Target, a putative endolysin from Melvirus (possibly a single domain of it): MQIKYDYQELKSFIHELLDKISIASNRPGIYKSHVAEVLLMIAAHESKGTEYREQLGGGPAKGIFQIEPETHDSIWDNSDIIHEVAKSCGIRRNVDLLENDDVYSVFMARMYIAMDSNPCPKPPSYKNMAKYCKEYWNRTGKATWEKYNDDYMAYKRGDI

Starting binder, a 78-residue minibinder: KKEKFKATQQEFSDYLKSLEEKFGIAEPSYKQAKRPGYVKFEVREPANKKIHTFYAKRLDDDNTYEVEYIESDDDDDQ

Predicted structure:
């Protein structure tokens, strides 16, 4: 039911899934290697990759990216592209999938970032990726960009 | 039948869309391919009981795919 991925497995899962969505929707911008790496960093920080899919402490956030149902609904209501992309991919809006459907969770996280007009930072800078995550994913949260970077590196090493 | 070809993302996406229009259904599979580095698409052709399977690998130019096309029978009773 809930699959545990190590760093290489989750990396492959995210990269291949975005590539497929990009092809299915005919939107090349959906898959770039550095965008997939940003999502991987978010998952490493938010859920230690795939360690948990419910919010620790009992809050409303769900899935490997810890997306709240209110954020999920806002994405569907306000994204310029989500309806067309979802149709091309055979994905239907369903908030109940956030917790345990990793395909749906990656799709939703990708659509959230697509609403941001600022481009994801290009390699090779993990520091710039972490600052992007803090600024555009966790703007009002308490985590620092250093924590995003540290969690990514810990996940890559197999420490988490 | 089995073929290999190269296509840009635009060409491959357009080709898949054209098959959807011709056969009435494209059914993209979001299950991870059992071949690392490849993405898989299946398009069923019910009228002729055929399955059109595509394994696509993204090439180093980040714009072109090497595609393996496999045509197979969609008949459980054969």
């Amino acid at each position: 039911m809930q699959i545990k991925y190590d760093y290489q497995e989750l990396k492959s899962f995210i990269h291949e899934l975005l590539d497929k969505i990009s092809i299915a929707s005919n939107r090349p911008g959906i898959y770039k290697s550095h965008v997939a790496e940003v999502l991987l960093m978010i998952a490493a920080h938010e859920s230690k990759g795939t360690e948990y899919r419910e919010q620790l402490g009992g809050g409303p956030a769900k899935g490997i990216f810890q997306i709240e149902p209110e954020t999920h609904d806002s994405i569907w209501d306000n994204s310029d592209i989500i309806h067309e992309v979802a149709k091309s991919c055979g994905i239907r809006r369903n908030v109940d999938l956030l917790e345990n459907d990793d395909v749906y969770s990656v799709f939703m996280a990708r659509m959230y970032i697509a609403m941001d007009s600022n481009p994801c930072p290009k390699p090779p800078s993990y520091k710039n990726m972490a600052k992007y995550c803090k600024e555009y994913w966790n703007r009002t949260g308490k985590a620092t960009w250093e924590k995003y970077n540290d969690d990514y590196m810990a996940y890559k090493r197999g420490d988490i | 039948k089995k073929e290999k070809f190269k296509a840009t993302q635009q060409e491959f996406s357009d080709y898949l869309k054209s098959l959807e229009e011709k056969f009435g259904i494209a059914e993209p599979s979001y299950k991870q391919a059992k071949r690392p580095g490849y993405v898989k698409f299946e398009v069923r052709e019910p009228a002729n009981k055929k399955i059109h399977t595509f394994y696509a690998k993204r090439l180093d130019d980040d714009n072109t795919y090497e595609v393996e096309y496999i045509e197979s029978d969609d008949d459980d009773d054969q």

The site centers on the target helix carrying Asp19, Lys20, Ser22 and Ile23, and extends to Asn26, Pro28, Tyr31 and the region around Cys89. The binder meets it with its first helix, the loop around position 30 and several strands.

All structures here are computed, and every verdict on binding is a prediction drawn from scoring a modeled interface. Each trial alters the reference, meaning the best binder so far, and is compared with it.

## Trial 1

What does Phe12Tyr do in the binder's first helix?

Prediction: A large loss, and the starting design remains the reference. Phe12 rests against target Ile23, whereas the tyrosine variant cannot be placed on the target with confidence. The added hydroxyl may be unwelcome beside a nonpolar side chain that offers it no hydrogen bond.

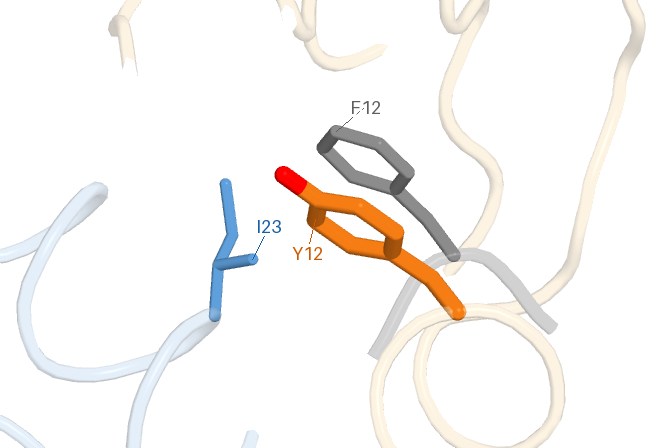
Phe12Tyr beside target Ile23, with the old side chain gray, the new one orange and target residues blue. Each close-up shows one of several predicted models, with close polar atoms joined by dashes; the text goes by what most predictions agree on, which may be fewer bonds.

## Trial 2

How does the binder loop replacement Ala26Glu fare?

Prediction: It is superior by the score and becomes the reference. Neither alanine nor glutamate contacts the target consistently. Elsewhere, binder Lys31 gains a backbone hydrogen bond to target Lys20, while binder Gln9 loses its bond to the backbone of target Ser22. The benefit may be indirect, and these contacts do not settle its cause.

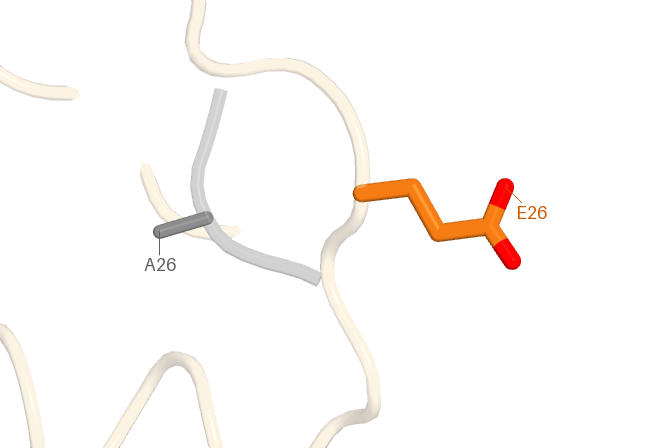
Ala26Glu, with the old binder overlaid on the new pose and no target residue near enough to draw.

## Trial 3

What follows from reversing a charge in the binder's first helix with Lys17Glu?

Prediction: The replacement is predicted to be highly damaging. Lys17 only grazes target Ala24 and Ser88, yet the variant has no reliable binding pose. Such light contact does not explain the result, though altered electrostatics could contribute.

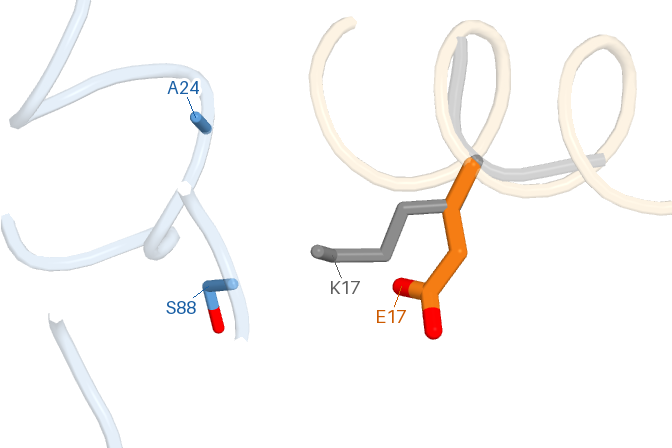
Lys17Glu overlaid on the earlier pose, near target Ala24 and Ser88.

## Trial 4

What is the effect of Tyr30Leu in the binder's loop?

Prediction: It is far inferior by the score, and its position on the target is uncertain. In the reference, Tyr30 lies against target Leu17 and Val103 and hydrogen-bonds to the backbone of target Cys89. Leucine is also hydrophobic, but being shorter and branched, it may fit this patch poorly.

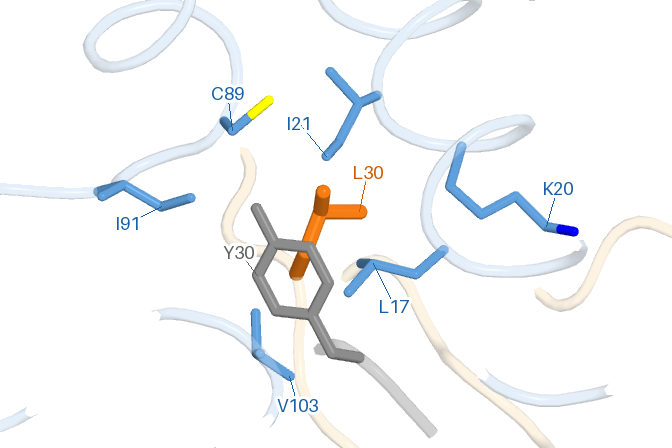
Tyr30Leu among target Leu17, Lys20, Ile21, Cys89, Ile91 and Val103.

## Trial 5

How does Phe12Leu compare with the reference?

Prediction: It is tolerated, scoring about the same, and is not adopted. Leucine keeps the contact with target Ile23, although binder Gln32 loses touch with target Phe13 and binder Val39 with target Asp19. This suggests that a nonpolar side chain can serve here without an aromatic ring.

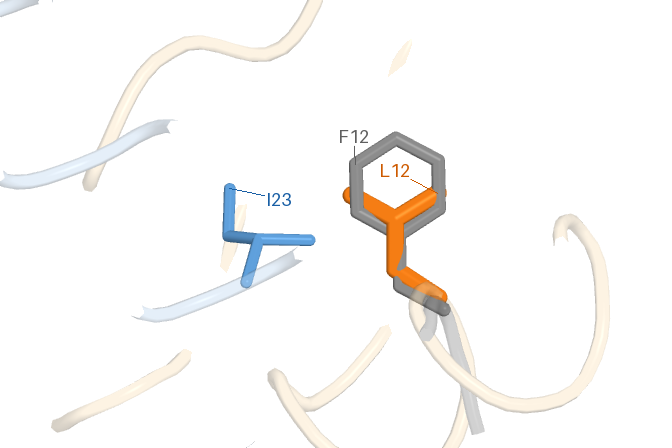
Phe12Leu next to target Ile23.

## Trial 6

What happens with Ser13Gly in the binder's first helix?

Prediction: A loss. Ser13 hydrogen-bonds to the backbone of target Ile23 and sits against target Asn26, while glycine merely brushes both. Binder Tyr30 also parts from target Leu17. A new hydrogen bond from binder Asp14 to target Asn26 and a salt bridge from binder Glu27 to target Arg92 do not compensate. The missing hydroxyl is a likely cause.

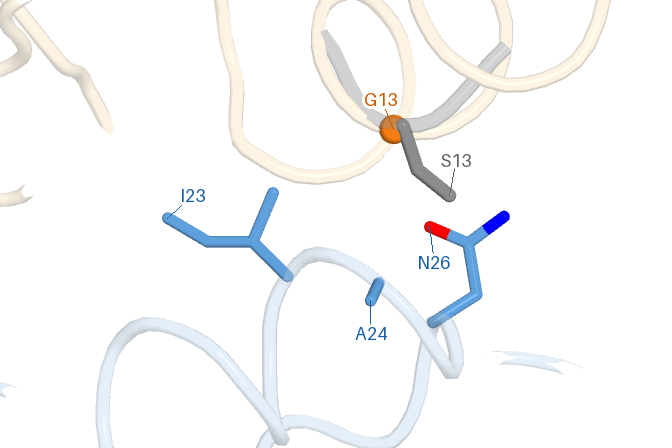
Ser13Gly near target Ile23, Ala24 and Asn26.

## Trial 7

How does Phe12Tyr fare now that the reference carries Glu26?

Prediction: It is again highly damaging. The contact of Phe12 with target Ile23 gives way to a model with no trustworthy placement. Since leucine is tolerated, the hydroxyl's polarity or extra length is the probable obstacle.

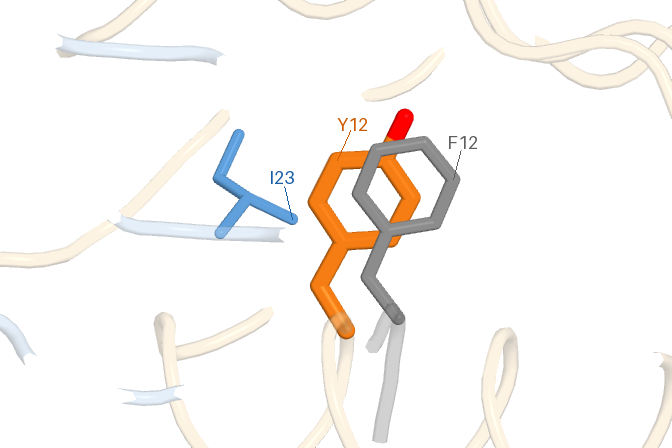
Phe12Tyr alongside target Ile23.

## Trial 8

What does Phe41Gln do on the binder's second strand?

Prediction: The score indicates a large loss. Phe41 covers target Lys20 and Ile23, and with glutamine the model finds no convincing arrangement. A ring can lie against both isoleucine and the hydrocarbon stem of lysine, a role that a polar amide probably fills poorly.

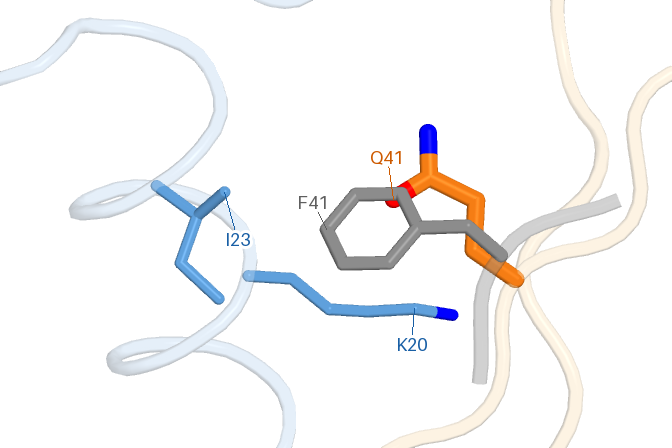
Phe41Gln superimposed on the earlier pose, with target Lys20 and Ile23.

## Trial 9

On the same strand, what comes of Lys40Glu?

Prediction: It is about level by the score, so Lys40 stays. Both residues hydrogen-bond to target Lys20 through their own backbone, which may be why the charge matters little. The salt bridge between binder Glu27 and target Arg92 appears too, without a clear benefit.

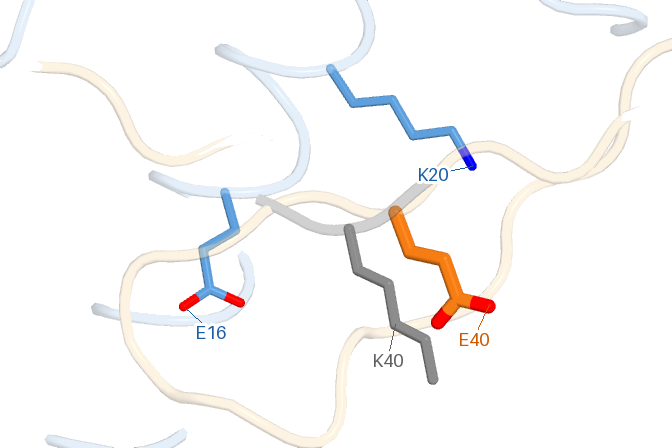
Lys40Glu near target Glu16 and Lys20.

## Trial 10

What is the outcome of Lys31Asp in the binder's loop?

Prediction: It is tolerated, leaving the reference unchanged. The backbone hydrogen bond from Lys31 to target Lys20 fades to a light touch, while binder Tyr30 picks up contact with target Ile91. These shifts may offset each other, or the bond may contribute little.

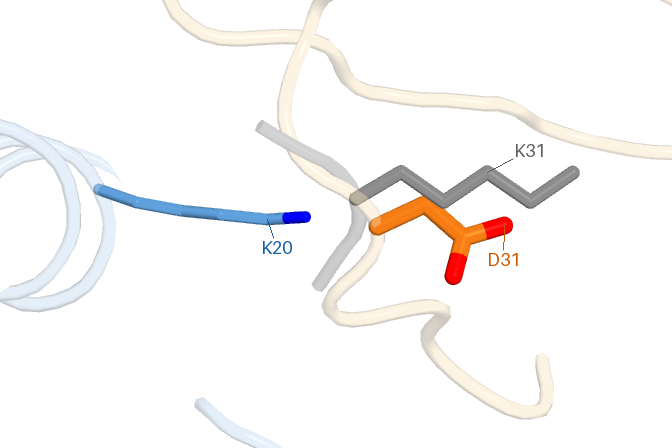
Lys31Asp beside target Lys20.

## Trial 11

How does the binder respond to Phe12Glu?

Prediction: The variant is far inferior by the score and lacks a dependable pose. Glutamate puts a charge where phenylalanine meets target Ile23, and shielding a carboxylate from water is costly. The variants at this position all fit a preference for a wholly nonpolar side chain.

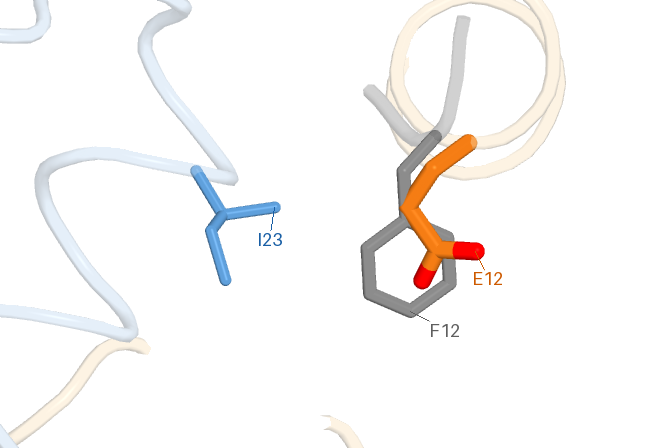
Phe12Glu overlaid on the earlier pose, beside target Ile23.

## Trial 12

What does Arg58Phe do on the binder's third strand?

Prediction: A large loss, with no confidently modeled complex. Arg58 forms a salt bridge with target Asp19 and leans on target Tyr31. Phenylalanine could in principle pack against a tyrosine but cannot pair with aspartate, so the lost charge is a plausible explanation.

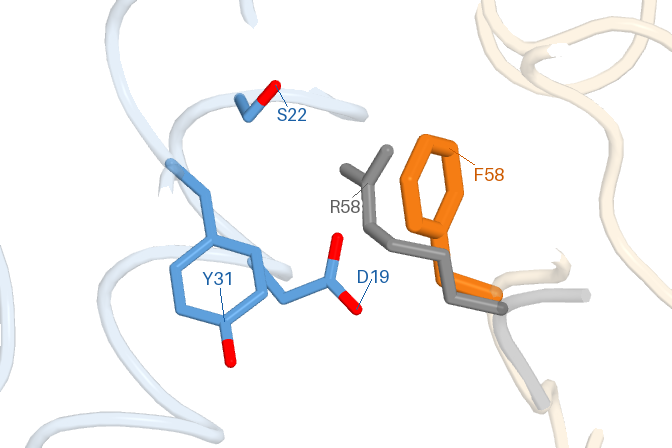
Arg58Phe set on the earlier pose, with target Asp19, Ser22 and Tyr31.

## Trial 13

What results from Ser13Leu in the binder's first helix?

Prediction: It is highly damaging, and the model cannot settle on a pose. Like glycine, leucine cannot supply serine's side-chain hydrogen bond to the backbone of target Ile23. It also adds bulk next to target Asn26, which may account for the larger penalty.

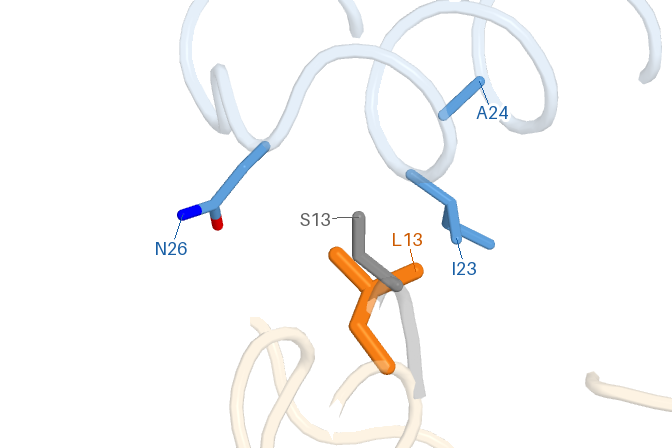
Ser13Leu near target Ile23, Ala24 and Asn26.

## Trial 14

How does Gln9Trp, a turn earlier in that helix, compare?

Prediction: It is far inferior by the score. Gln9 hydrogen-bonds to target Ser22 and nestles against target Ile23 and Pro28, while the tryptophan variant has no credible placement. The large, rigid ring probably cannot reproduce the fit and hydrogen bonding of a slender amide.

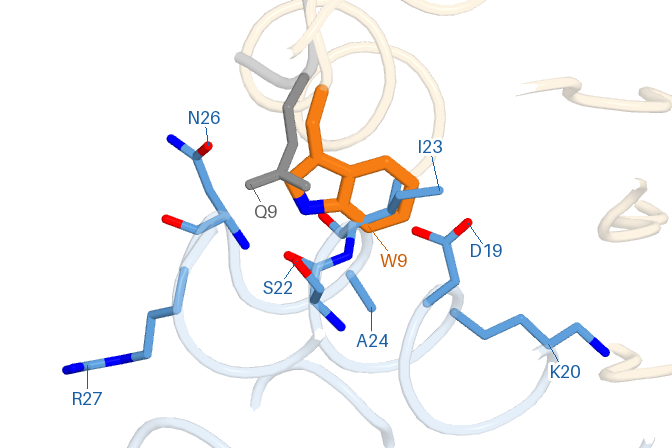
Gln9Trp overlaid on the earlier pose, with target residues including Ser22, Ile23 and Asn26.

## Trial 15

What is the effect of Asp61Thr in another binder loop?

Prediction: It is roughly neutral and is not carried forward. Neither residue has a lasting contact with the target. The backbone hydrogen bond from binder Lys31 to target Lys20 disappears, again with little consequence for the score.

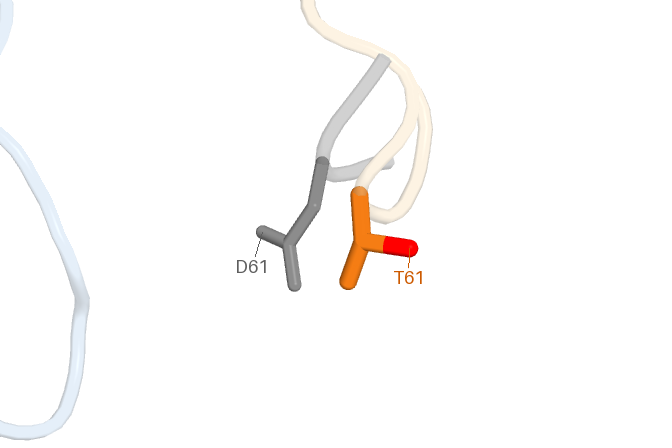
Asp61Thr, with no target residue close enough to show.

## Trial 16

What does Tyr30Met do in the binder's loop?

Prediction: It is advantageous, and this variant becomes the reference. Methionine gives up tyrosine's contact with target Leu17 and its hydrogen bond to the backbone of target Cys89, but fits against target Lys20, Cys89, Ile91 and Val103. Binder Glu27 also pairs with target Arg92. Given the result with leucine, the gain probably reflects methionine's reach and flexibility more than hydrophobicity alone.

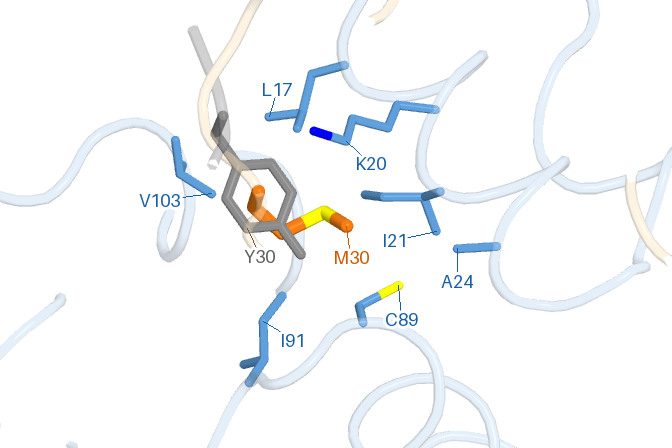
Tyr30Met among target residues including Lys20, Cys89, Ile91 and Val103.

## Trial 17

How does Ser13Leu fare with Met30 in place?

Prediction: A loss, though milder than before. Leucine retains contact with target Asn26 but drops the hydrogen bond to the backbone of target Ile23. A new bond from binder Gln10 to target Asn26 does not make up the difference. This supports the inference that serine's hydroxyl matters.

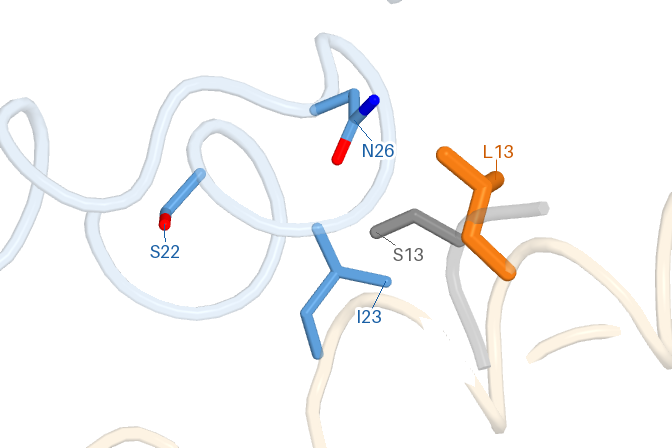
Ser13Leu beside target Ser22, Ile23 and Asn26.

## Trial 18

What comes of Leu16Ile in the binder's first helix?

Prediction: A gain, and the replacement joins the reference. Leu16 only skims target Ile23, and isoleucine has no consistent target contact, but binder Ser13 now packs against target Ile23. The different branching may subtly reseat the helix, although the contacts do not establish this.

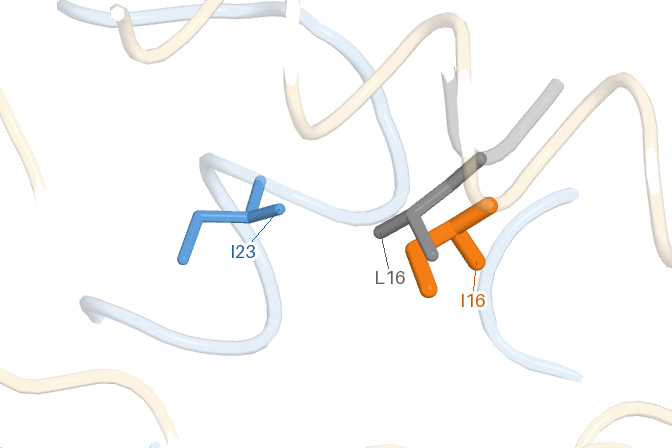
Leu16Ile near target Ile23.

## The resulting design

The best design carries Leu16Ile + Ala26Glu + Tyr30Met. It is far superior to the start by the score, and its interface is modeled with confidence.

Final binder: KKEKFKATQQEFSDYIKSLEEKFGIEEPSMKQAKRPGYVKFEVREPANKKIHTFYAKRLDDDNTYEVEYIESDDDDDQ

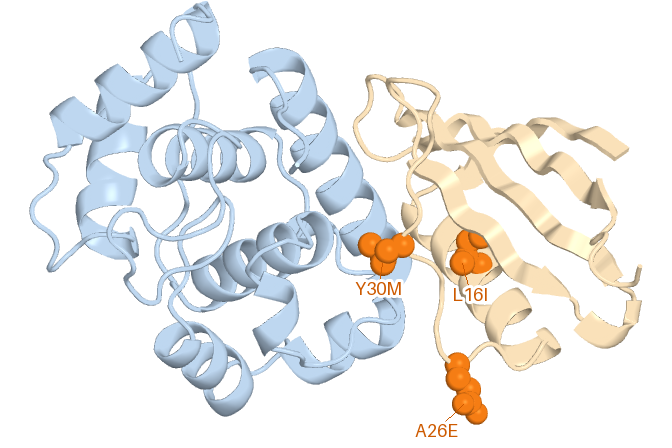
The whole final complex, with the target pale blue, the binder pale orange and side chains that differ from the start as orange spheres.

## What this target wants

The predictions favor nonpolar cover for target Ile23 and the stem of Lys20, supplied by phenylalanine or leucine at binder position 12 and phenylalanine at 41. At binder position 30 they favor long, flexible methionine, which reaches target Cys89 and Val103.

Around these contacts they favor well-fitted polar groups: binder Gln9 bonding to target Ser22, a small hydroxyl at binder Ser13 bonding to the backbone of target Ile23, and positive binder Arg58 pairing with target Asp19. Binder Tyr65 also bonds to that aspartate, and the backbones of binder residues 29, 31 and 40 engage target Lys20, though positions 29 and 65 are untested. Binder Ile16 and Glu26 appear to help indirectly, while positions 31, 40 and 61 tolerate the replacements tried.

On the binder, the predictions argue against polar or charged groups at 12, glutamine at 41, tryptophan at 9, glycine or leucine at 13, glutamate at 17, leucine at 30 and phenylalanine at 58.